# Mutational analysis of an antibody Fv against a BON domain-containing protein

The target is a BON domain-containing protein from an Armatimonadota bacterium, possibly a single domain of it: MVDVATEAMIHARLAENPRLDAEEIEASVYGPRVVLRGRVRTQREREEAEAAVRQMRGVEQVDNRLVVTGEPI

The starting binder is an antibody Fv, comprising heavy and light variable domains: VH: EVQLLESGGGLVQPGGSLRLSCAASGFLFSSYSMSWVRQAPGKGLEWVSAISGRGDRTYYADSVKGRFTISRDNSKNTLYLQMNSLRAEDTAVYYCARRKPGFFAVFDLWGRGTLVTVSS VL: QSVLTQPPSVSAAPGQKVTISCSGSSSDPDVDFVSWYQQLPGTAPKLLIYDNIKRASGIPDRFSGSKSGTSATLGITGLQTGDEADYYCGTSDFSRYAAVFGGGTKLTVL

The site runs along the target strand I25 to Y30, with D21, E23 and E24 forming an acidic patch at one end. It also takes in the helical residues E7 and H11, a stretch from V35 to R39, and R65. Binder residues are always marked heavy or light, unmarked residues belong to the target, and numbering is sequential along each chain. All structures and outcomes here are predicted, and none rests on measurement. Each design is compared with its parent, the best design up to that point.

1. Predicted affinity after heavy S33T, heavy G102I, heavy F104A and light F33R is greatly reduced. In the parent, heavy S33 hydrogen-bonds to E23, heavy G102 pairs with the A27 backbone, heavy F104 lies against E26, and light F33 covers S28, V35 and R37. The mutant cannot be placed reliably on the target, so the loss cannot be traced to any one contact.

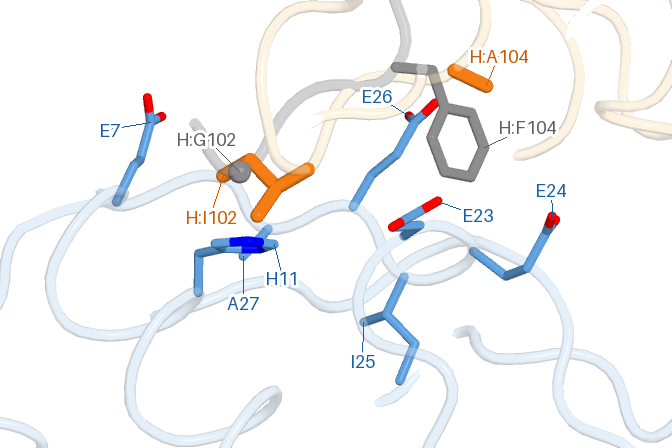
Heavy G102I and heavy F104A beside E7, H11 and E23 to A27, with old side chains gray, new ones orange and target residues blue. Dashes in these pictures mark polar contacts in a single prediction; the description keeps to bonds found in a majority of the models.

2. Heavy G53R counts as a gain for predicted binding. The glycine in CDR-H2 only grazes E23, whereas arginine forms a salt bridge and a backbone hydrogen bond with it. A positive charge facing the acidic patch probably accounts for the benefit, and heavy Y59 also comes to rest against E24. This design becomes the parent.

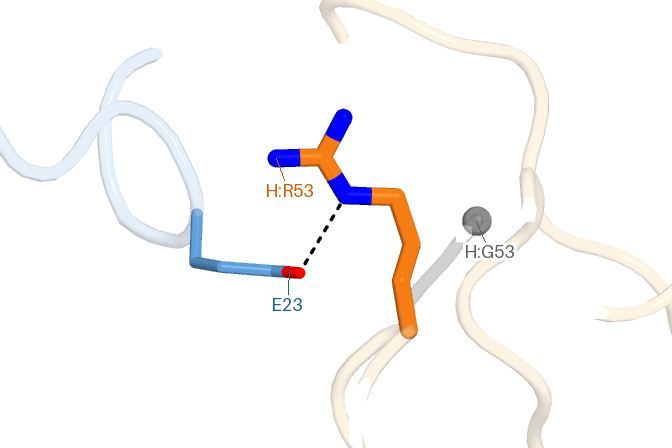
Heavy G53R beside E23.

3. Heavy R57K with light Y97G helps predicted binding. The lysine keeps the salt bridge to D21 but gives up the one to E24. Light Y97, which in this parent leans on R39 and hydrogen-bonds to it, becomes a glycine that hardly reaches it, while light F94 gains contact there. These changes do not clearly explain the improvement. Both mutations are carried forward.

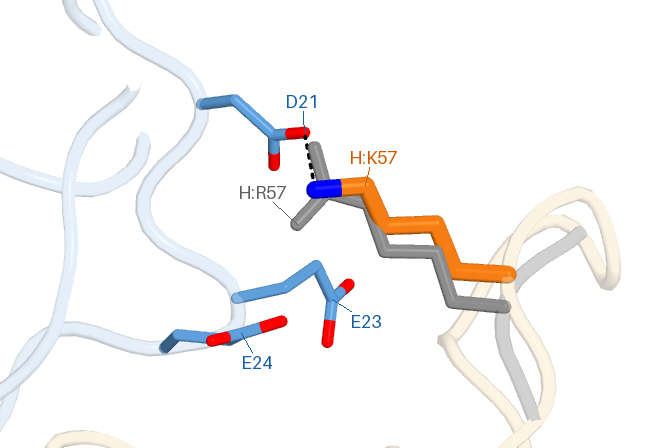
Heavy R57K beside D21, E23 and E24.

4. In the variant with heavy F103Y and light F94I, modelled recognition is far poorer than in the parent. The tyrosine gains a hydrogen bond to E7 but leaves H11 and E26. The isoleucine also loses E26, along with a backbone hydrogen bond to R39. Uncovering E26 from two sides may be what makes the pair costly.

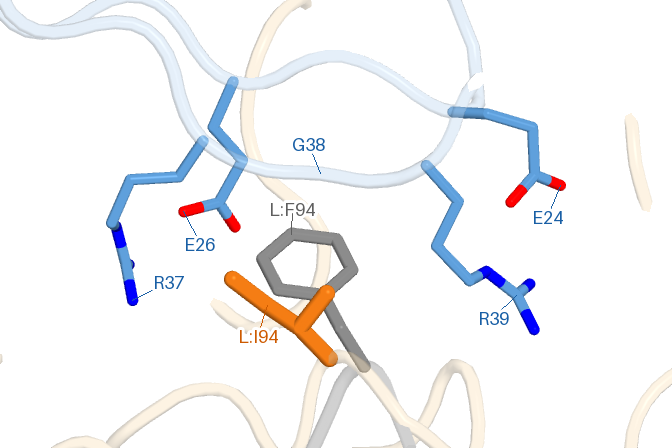
Light F94I beside E24, E26 and R37 to R39.

5. For light N52V with light F94D, predicted affinity falls sharply, and no dependable pose emerges. Light N52 only brushes Y30 in the parent, whereas light F94 spans E26, R37, G38 and R39. Aspartate would remove that broad surface and put negative charge near E26, a plausible but unisolated cause.

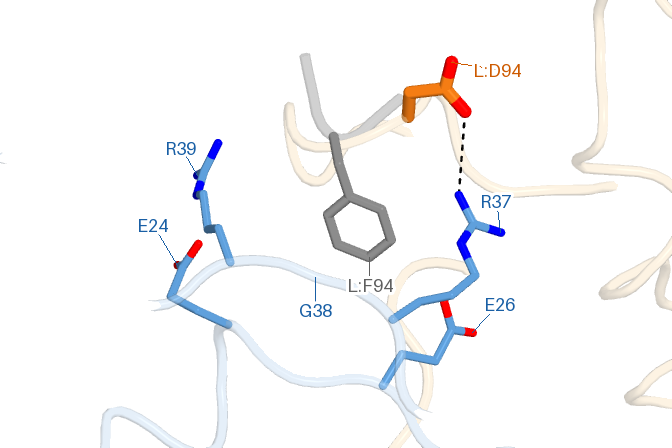
Light F94D beside E24, E26 and R37 to R39.

6. With heavy R99T and heavy F103I, computed binding weakens greatly. These CDR-H3 mutations remove the charge that pairs with E23 and the ring that rests on H11 and E26. Shorter, branched side chains may replace neither, although the modelled complex is too uncertain to show what they do.

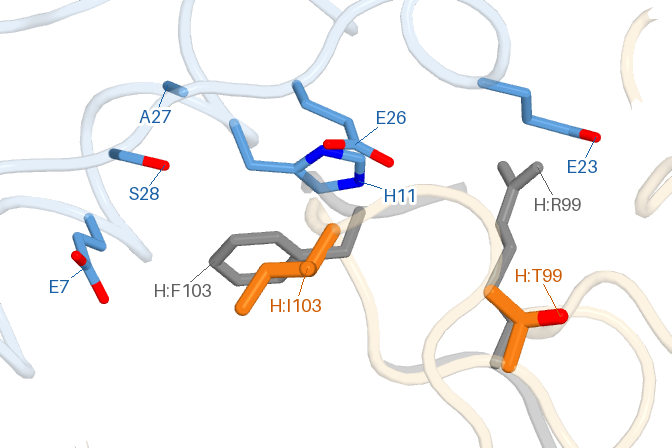
Heavy F103I and heavy R99T beside E7, H11, E23 and E26 to S28.

7. Predicted affinity after heavy S33A, heavy S52N, heavy R53L and light D51S is much reduced. Heavy N52 still touches E23, but the hydrogen bond from heavy S33 and both bonds from heavy R53 disappear. Light S51 keeps a hydrogen bond to S28 and loses Y30. Any relief of repulsion between light D51 and E7 appears outweighed by these losses.

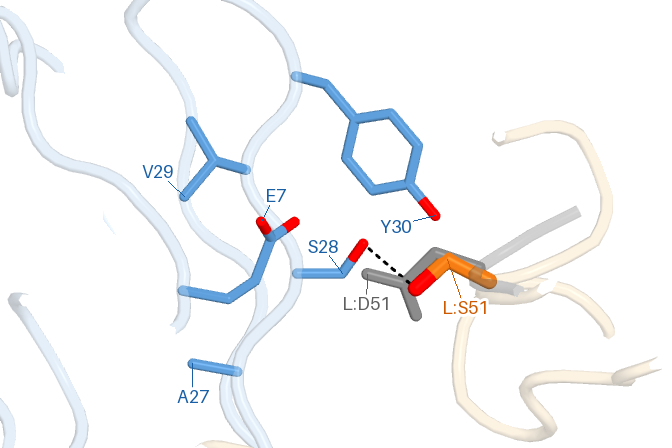
Light D51S beside E7 and A27 to Y30.

8. Heavy S33M with light D51S counts as a large loss for predicted binding. Methionine touches E23 without serine's hydrogen bond, and the salt bridge from heavy R99 to E23 also goes. Light S51 retains hydrogen bonds to S28 and Y30 but no longer fits closely against them. As in design 7, polar losses at E23 cannot be separated from the light-chain change.

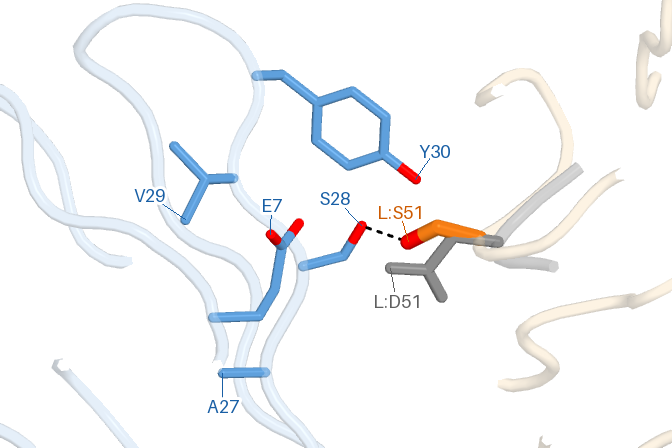
Light D51S with E7, A27, S28, V29 and Y30.

9. Heavy F103Y alone leaves predicted binding essentially unchanged. The ring stays against H11 and E26, and its hydroxyl adds a hydrogen bond to E7. That bond may only repay the cost of taking polar groups out of water. The parent is retained.

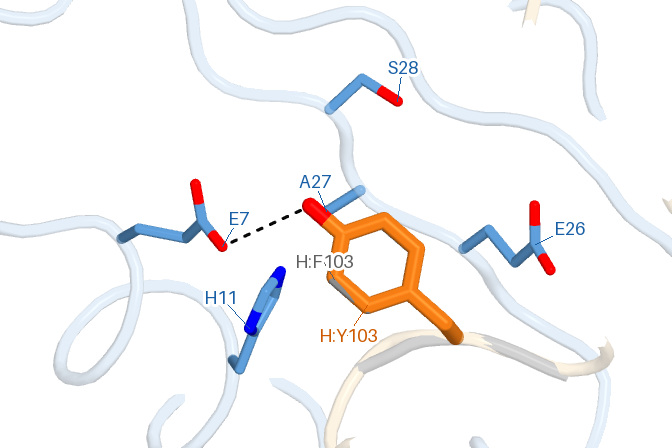
Heavy F103Y beside E7, H11 and E26 to S28.

10. In the variant with heavy S33A, heavy R53K, heavy F103S and light G97A, modelled recognition is far poorer than in the parent. E23 loses its hydrogen bond from heavy S33, and heavy K53, despite its charge, does not reproduce arginine's salt bridge. Heavy S103 reaches E26 but not H11. Light A97 adds contact with R39, apparently too little to compensate.

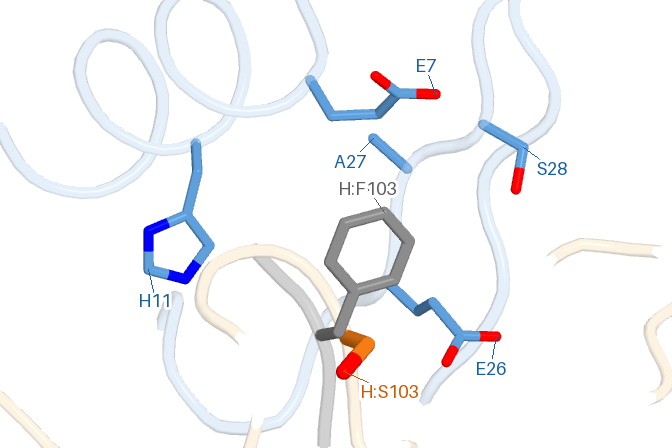
Heavy F103S beside E7, H11 and E26 to S28.

11. For light F94I alone, predicted affinity falls relative to the parent. Isoleucine still meets E26, R37 and G38, but loses both the close contact and the backbone hydrogen bond with R39. The smaller side chain seems to fit less well in this version of CDR-L3. The penalty is milder than in design 4, although the additional mutation there is neutral by itself.

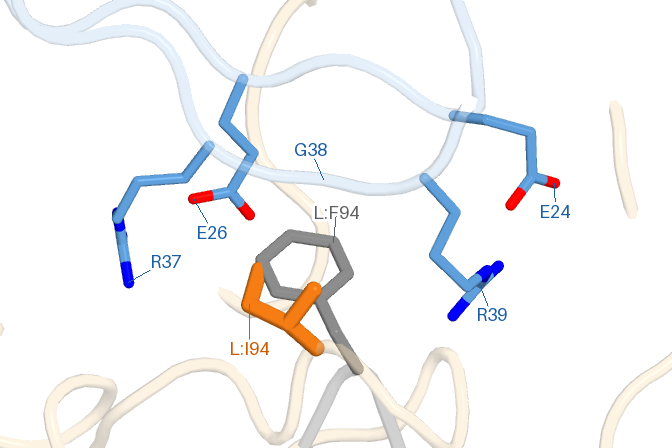
Light F94I with E24, E26, R37, G38 and R39.

12. With heavy R99K, light F33R, light N52A and light F94I, computed binding weakens greatly. Heavy K99 fails to hold E23. Light R33 gains a salt bridge to E26, but abandons S28, Y30 and V35 and brings positive charge close to R37. Light A52 loses only a marginal contact, while light I94 leaves E26 and R37. The new ion pair seems a poor exchange for so much aromatic surface.

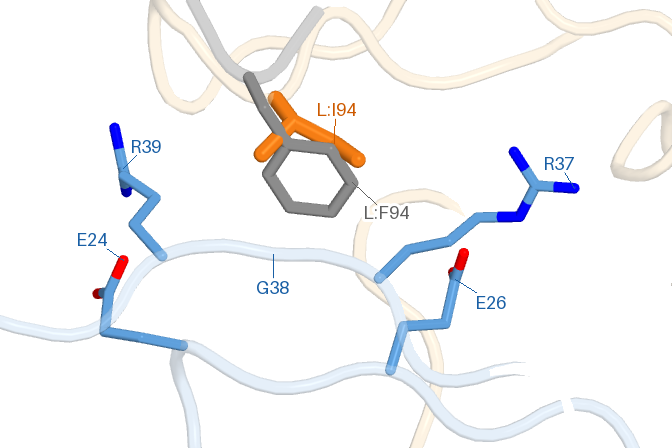
Light F94I near E24, E26 and the R37 to R39 segment.

13. Predicted affinity after heavy F104L is reduced. Leucine preserves the backbone hydrogen bond and contact with E26, but no longer reaches E24, and light F94 loses its packing against R39. With these neighbours, the smaller side chain probably fills the site less completely.

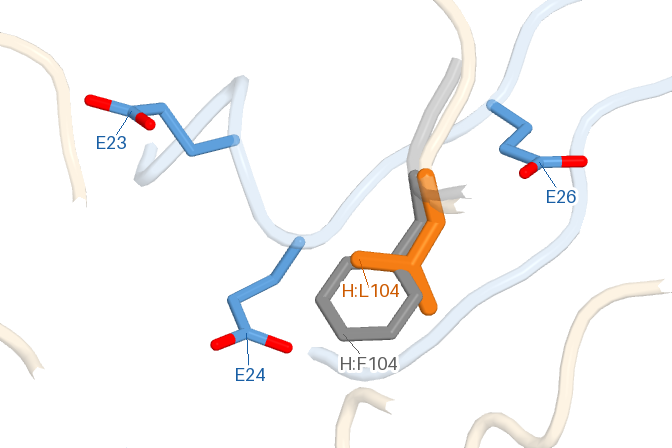
Heavy F104L beside E23, E24 and E26.

14. The combination of heavy F103Y, heavy F104L, light F94I and light G97A counts as a gain for predicted binding. Heavy Y103 bonds to E7 while keeping H11 and E26, and heavy L104 now lies along E24, I25 and E26. Light I94 covers less than phenylalanine did, but keeps G38 and the backbone bond to R39, against which light A97 now rests. Heavy R99 exchanges its salt bridge for a hydrogen bond to the E23 backbone.

Three of these mutations are neutral or harmful alone, which suggests that the two CDR3 loops repack cooperatively. Light G97A is never tested alone and cannot be given the credit. All four pass into the new parent.

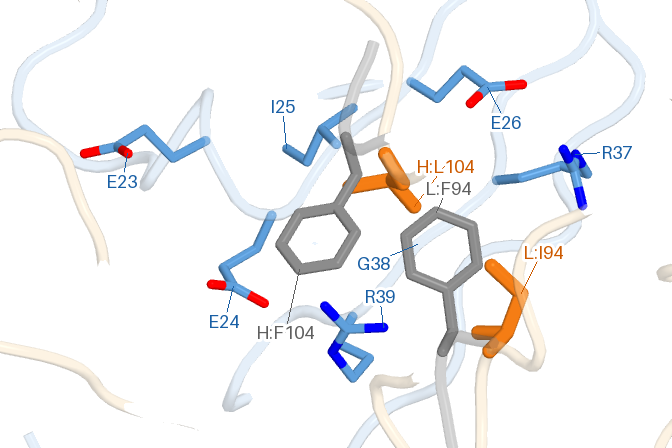
Heavy F104L and light F94I beside E23 to E26 and R37 to R39.

15. Heavy L104T with light I53L severely hurts predicted binding. Threonine adds a hydrogen bond to E26 but loses I25, and light I94 loses its backbone bond to R39. Light L53 touches Y30 as isoleucine did. Reduced hydrophobic bulk at heavy 104 is therefore the likelier cause, though the two mutations are not separated.

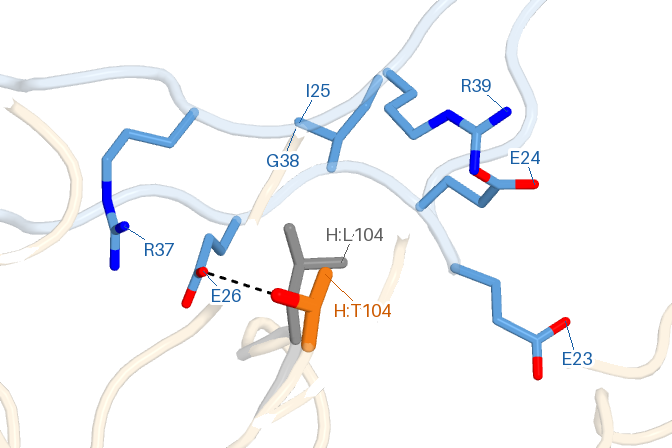
Heavy L104T beside E23 to E26 and R37 to R39.

16. In the variant with heavy S52V, heavy Y59F, heavy G102N and light T91S, modelled recognition is far poorer than in the parent. Heavy N102 engages H11 in place of the backbone pairing with A27, and heavy Y103 loses H11. Heavy F59 lacks the hydroxyl to bond with E24. Heavy V52 gains contact with E23, and light S91 loses only a faint touch on R37. The two lost hydrogen bonds plausibly dominate.

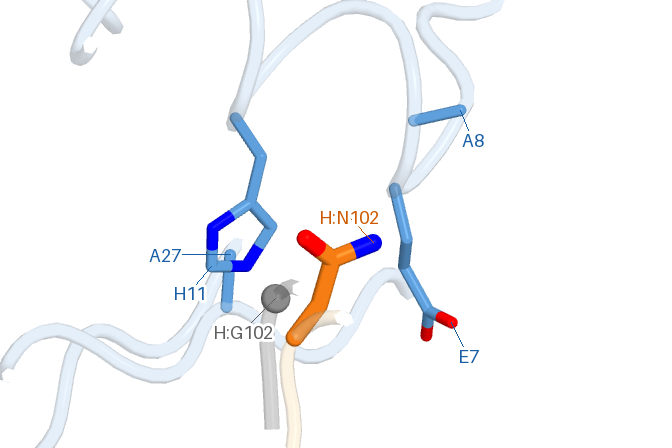
Heavy G102N beside E7, A8, H11 and A27.

17. For heavy R53M, heavy R99K, heavy Y103F and light F33S together, predicted affinity falls steeply. Heavy M53 keeps arginine's contacts with E23 without its charge, heavy K99 loses the bond to the E23 backbone, and heavy F103 loses both H11 and the hydrogen bond to E7. Light S33 bonds to E26 but uncovers S28, Y30 and V35. The cost may well be shared across both chains.

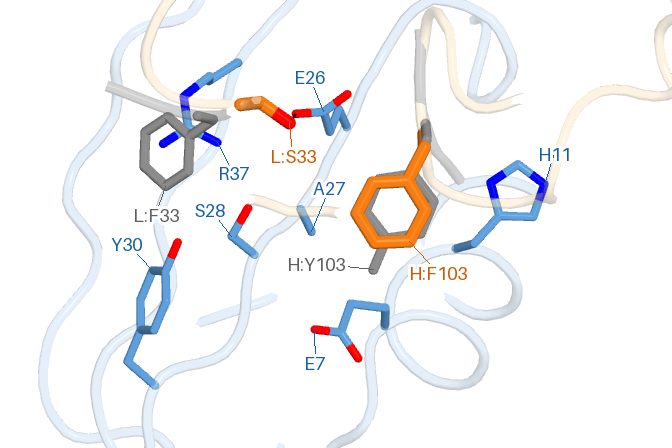
Heavy Y103F and light F33S beside E7, H11, E26 to S28, Y30 and R37.

18. With heavy Y103K and light F33Y, computed binding weakens greatly. The lysine forms a salt bridge with E7 and hydrogen bonds to A27 and S28, but leaves H11. Light Y33 keeps all of phenylalanine's partners, while light D51 fits less closely against S28 and light I94 loses its bond to R39. The contacts do not readily explain so large a drop, although burying new polar groups may contribute.

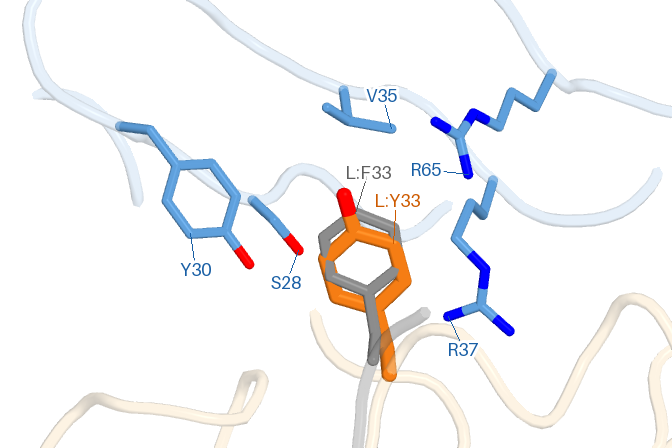
Light F33Y beside S28, Y30, V35, R37 and R65.

The best design overall is design 14, which has a confidently modelled interface and is predicted to bind far better than the starting Fv. It carries heavy G53R, heavy R57K, heavy F103Y, heavy F104L, light F94I and light Y97A, the last by way of glycine.

Its sequence is: VH: EVQLLESGGGLVQPGGSLRLSCAASGFLFSSYSMSWVRQAPGKGLEWVSAISRRGDKTYYADSVKGRFTISRDNSKNTLYLQMNSLRAEDTAVYYCARRKPGYLAVFDLWGRGTLVTVSS VL: QSVLTQPPSVSAAPGQKVTISCSGSSSDPDVDFVSWYQQLPGTAPKLLIYDNIKRASGIPDRFSGSKSGTSATLGITGLQTGDEADYYCGTSDISRAAAVFGGGTKLTVL

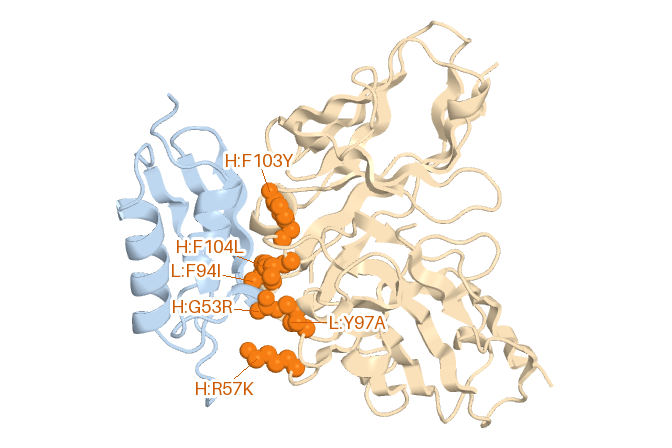
The whole final complex, with the target pale blue, the binder pale orange and side chains that differ from the start as orange spheres.

At the acidic patch, the predictions favor positive charges and hydrogen-bond donors: heavy R53 and heavy R99 at E23, heavy K57 at D21, and heavy Y59 at E24. Of these, only heavy R53 has its benefit isolated. Along the strand, they favor glycine at heavy 102 for backbone pairing with A27, an aromatic ring at heavy 103 against H11 and E26, and a large hydrophobic side chain at heavy 104.

On the light chain, they favor light F33 over S28, Y30, V35 and R37, and a hydrophobic residue at light 94 with a small one at light 97 near G38 and R39. Heavy L104 and light I94 are favored only together, alongside heavy Y103 and light A97; as single changes, each does worse than phenylalanine. Light D51 holds S28 and Y30, and salt bridges join light D30 to R37, light D32 to R65 and light K54 to E7, although these three are never varied.

The predictions disfavor designs that replace heavy S33 or otherwise strip polar partners from E23, add a side chain at heavy 102, or trade hydrophobic surface for polar or charged groups, even when a new bond forms. These cautions rest on combined mutations, so they apply more firmly to the pattern than to any single residue.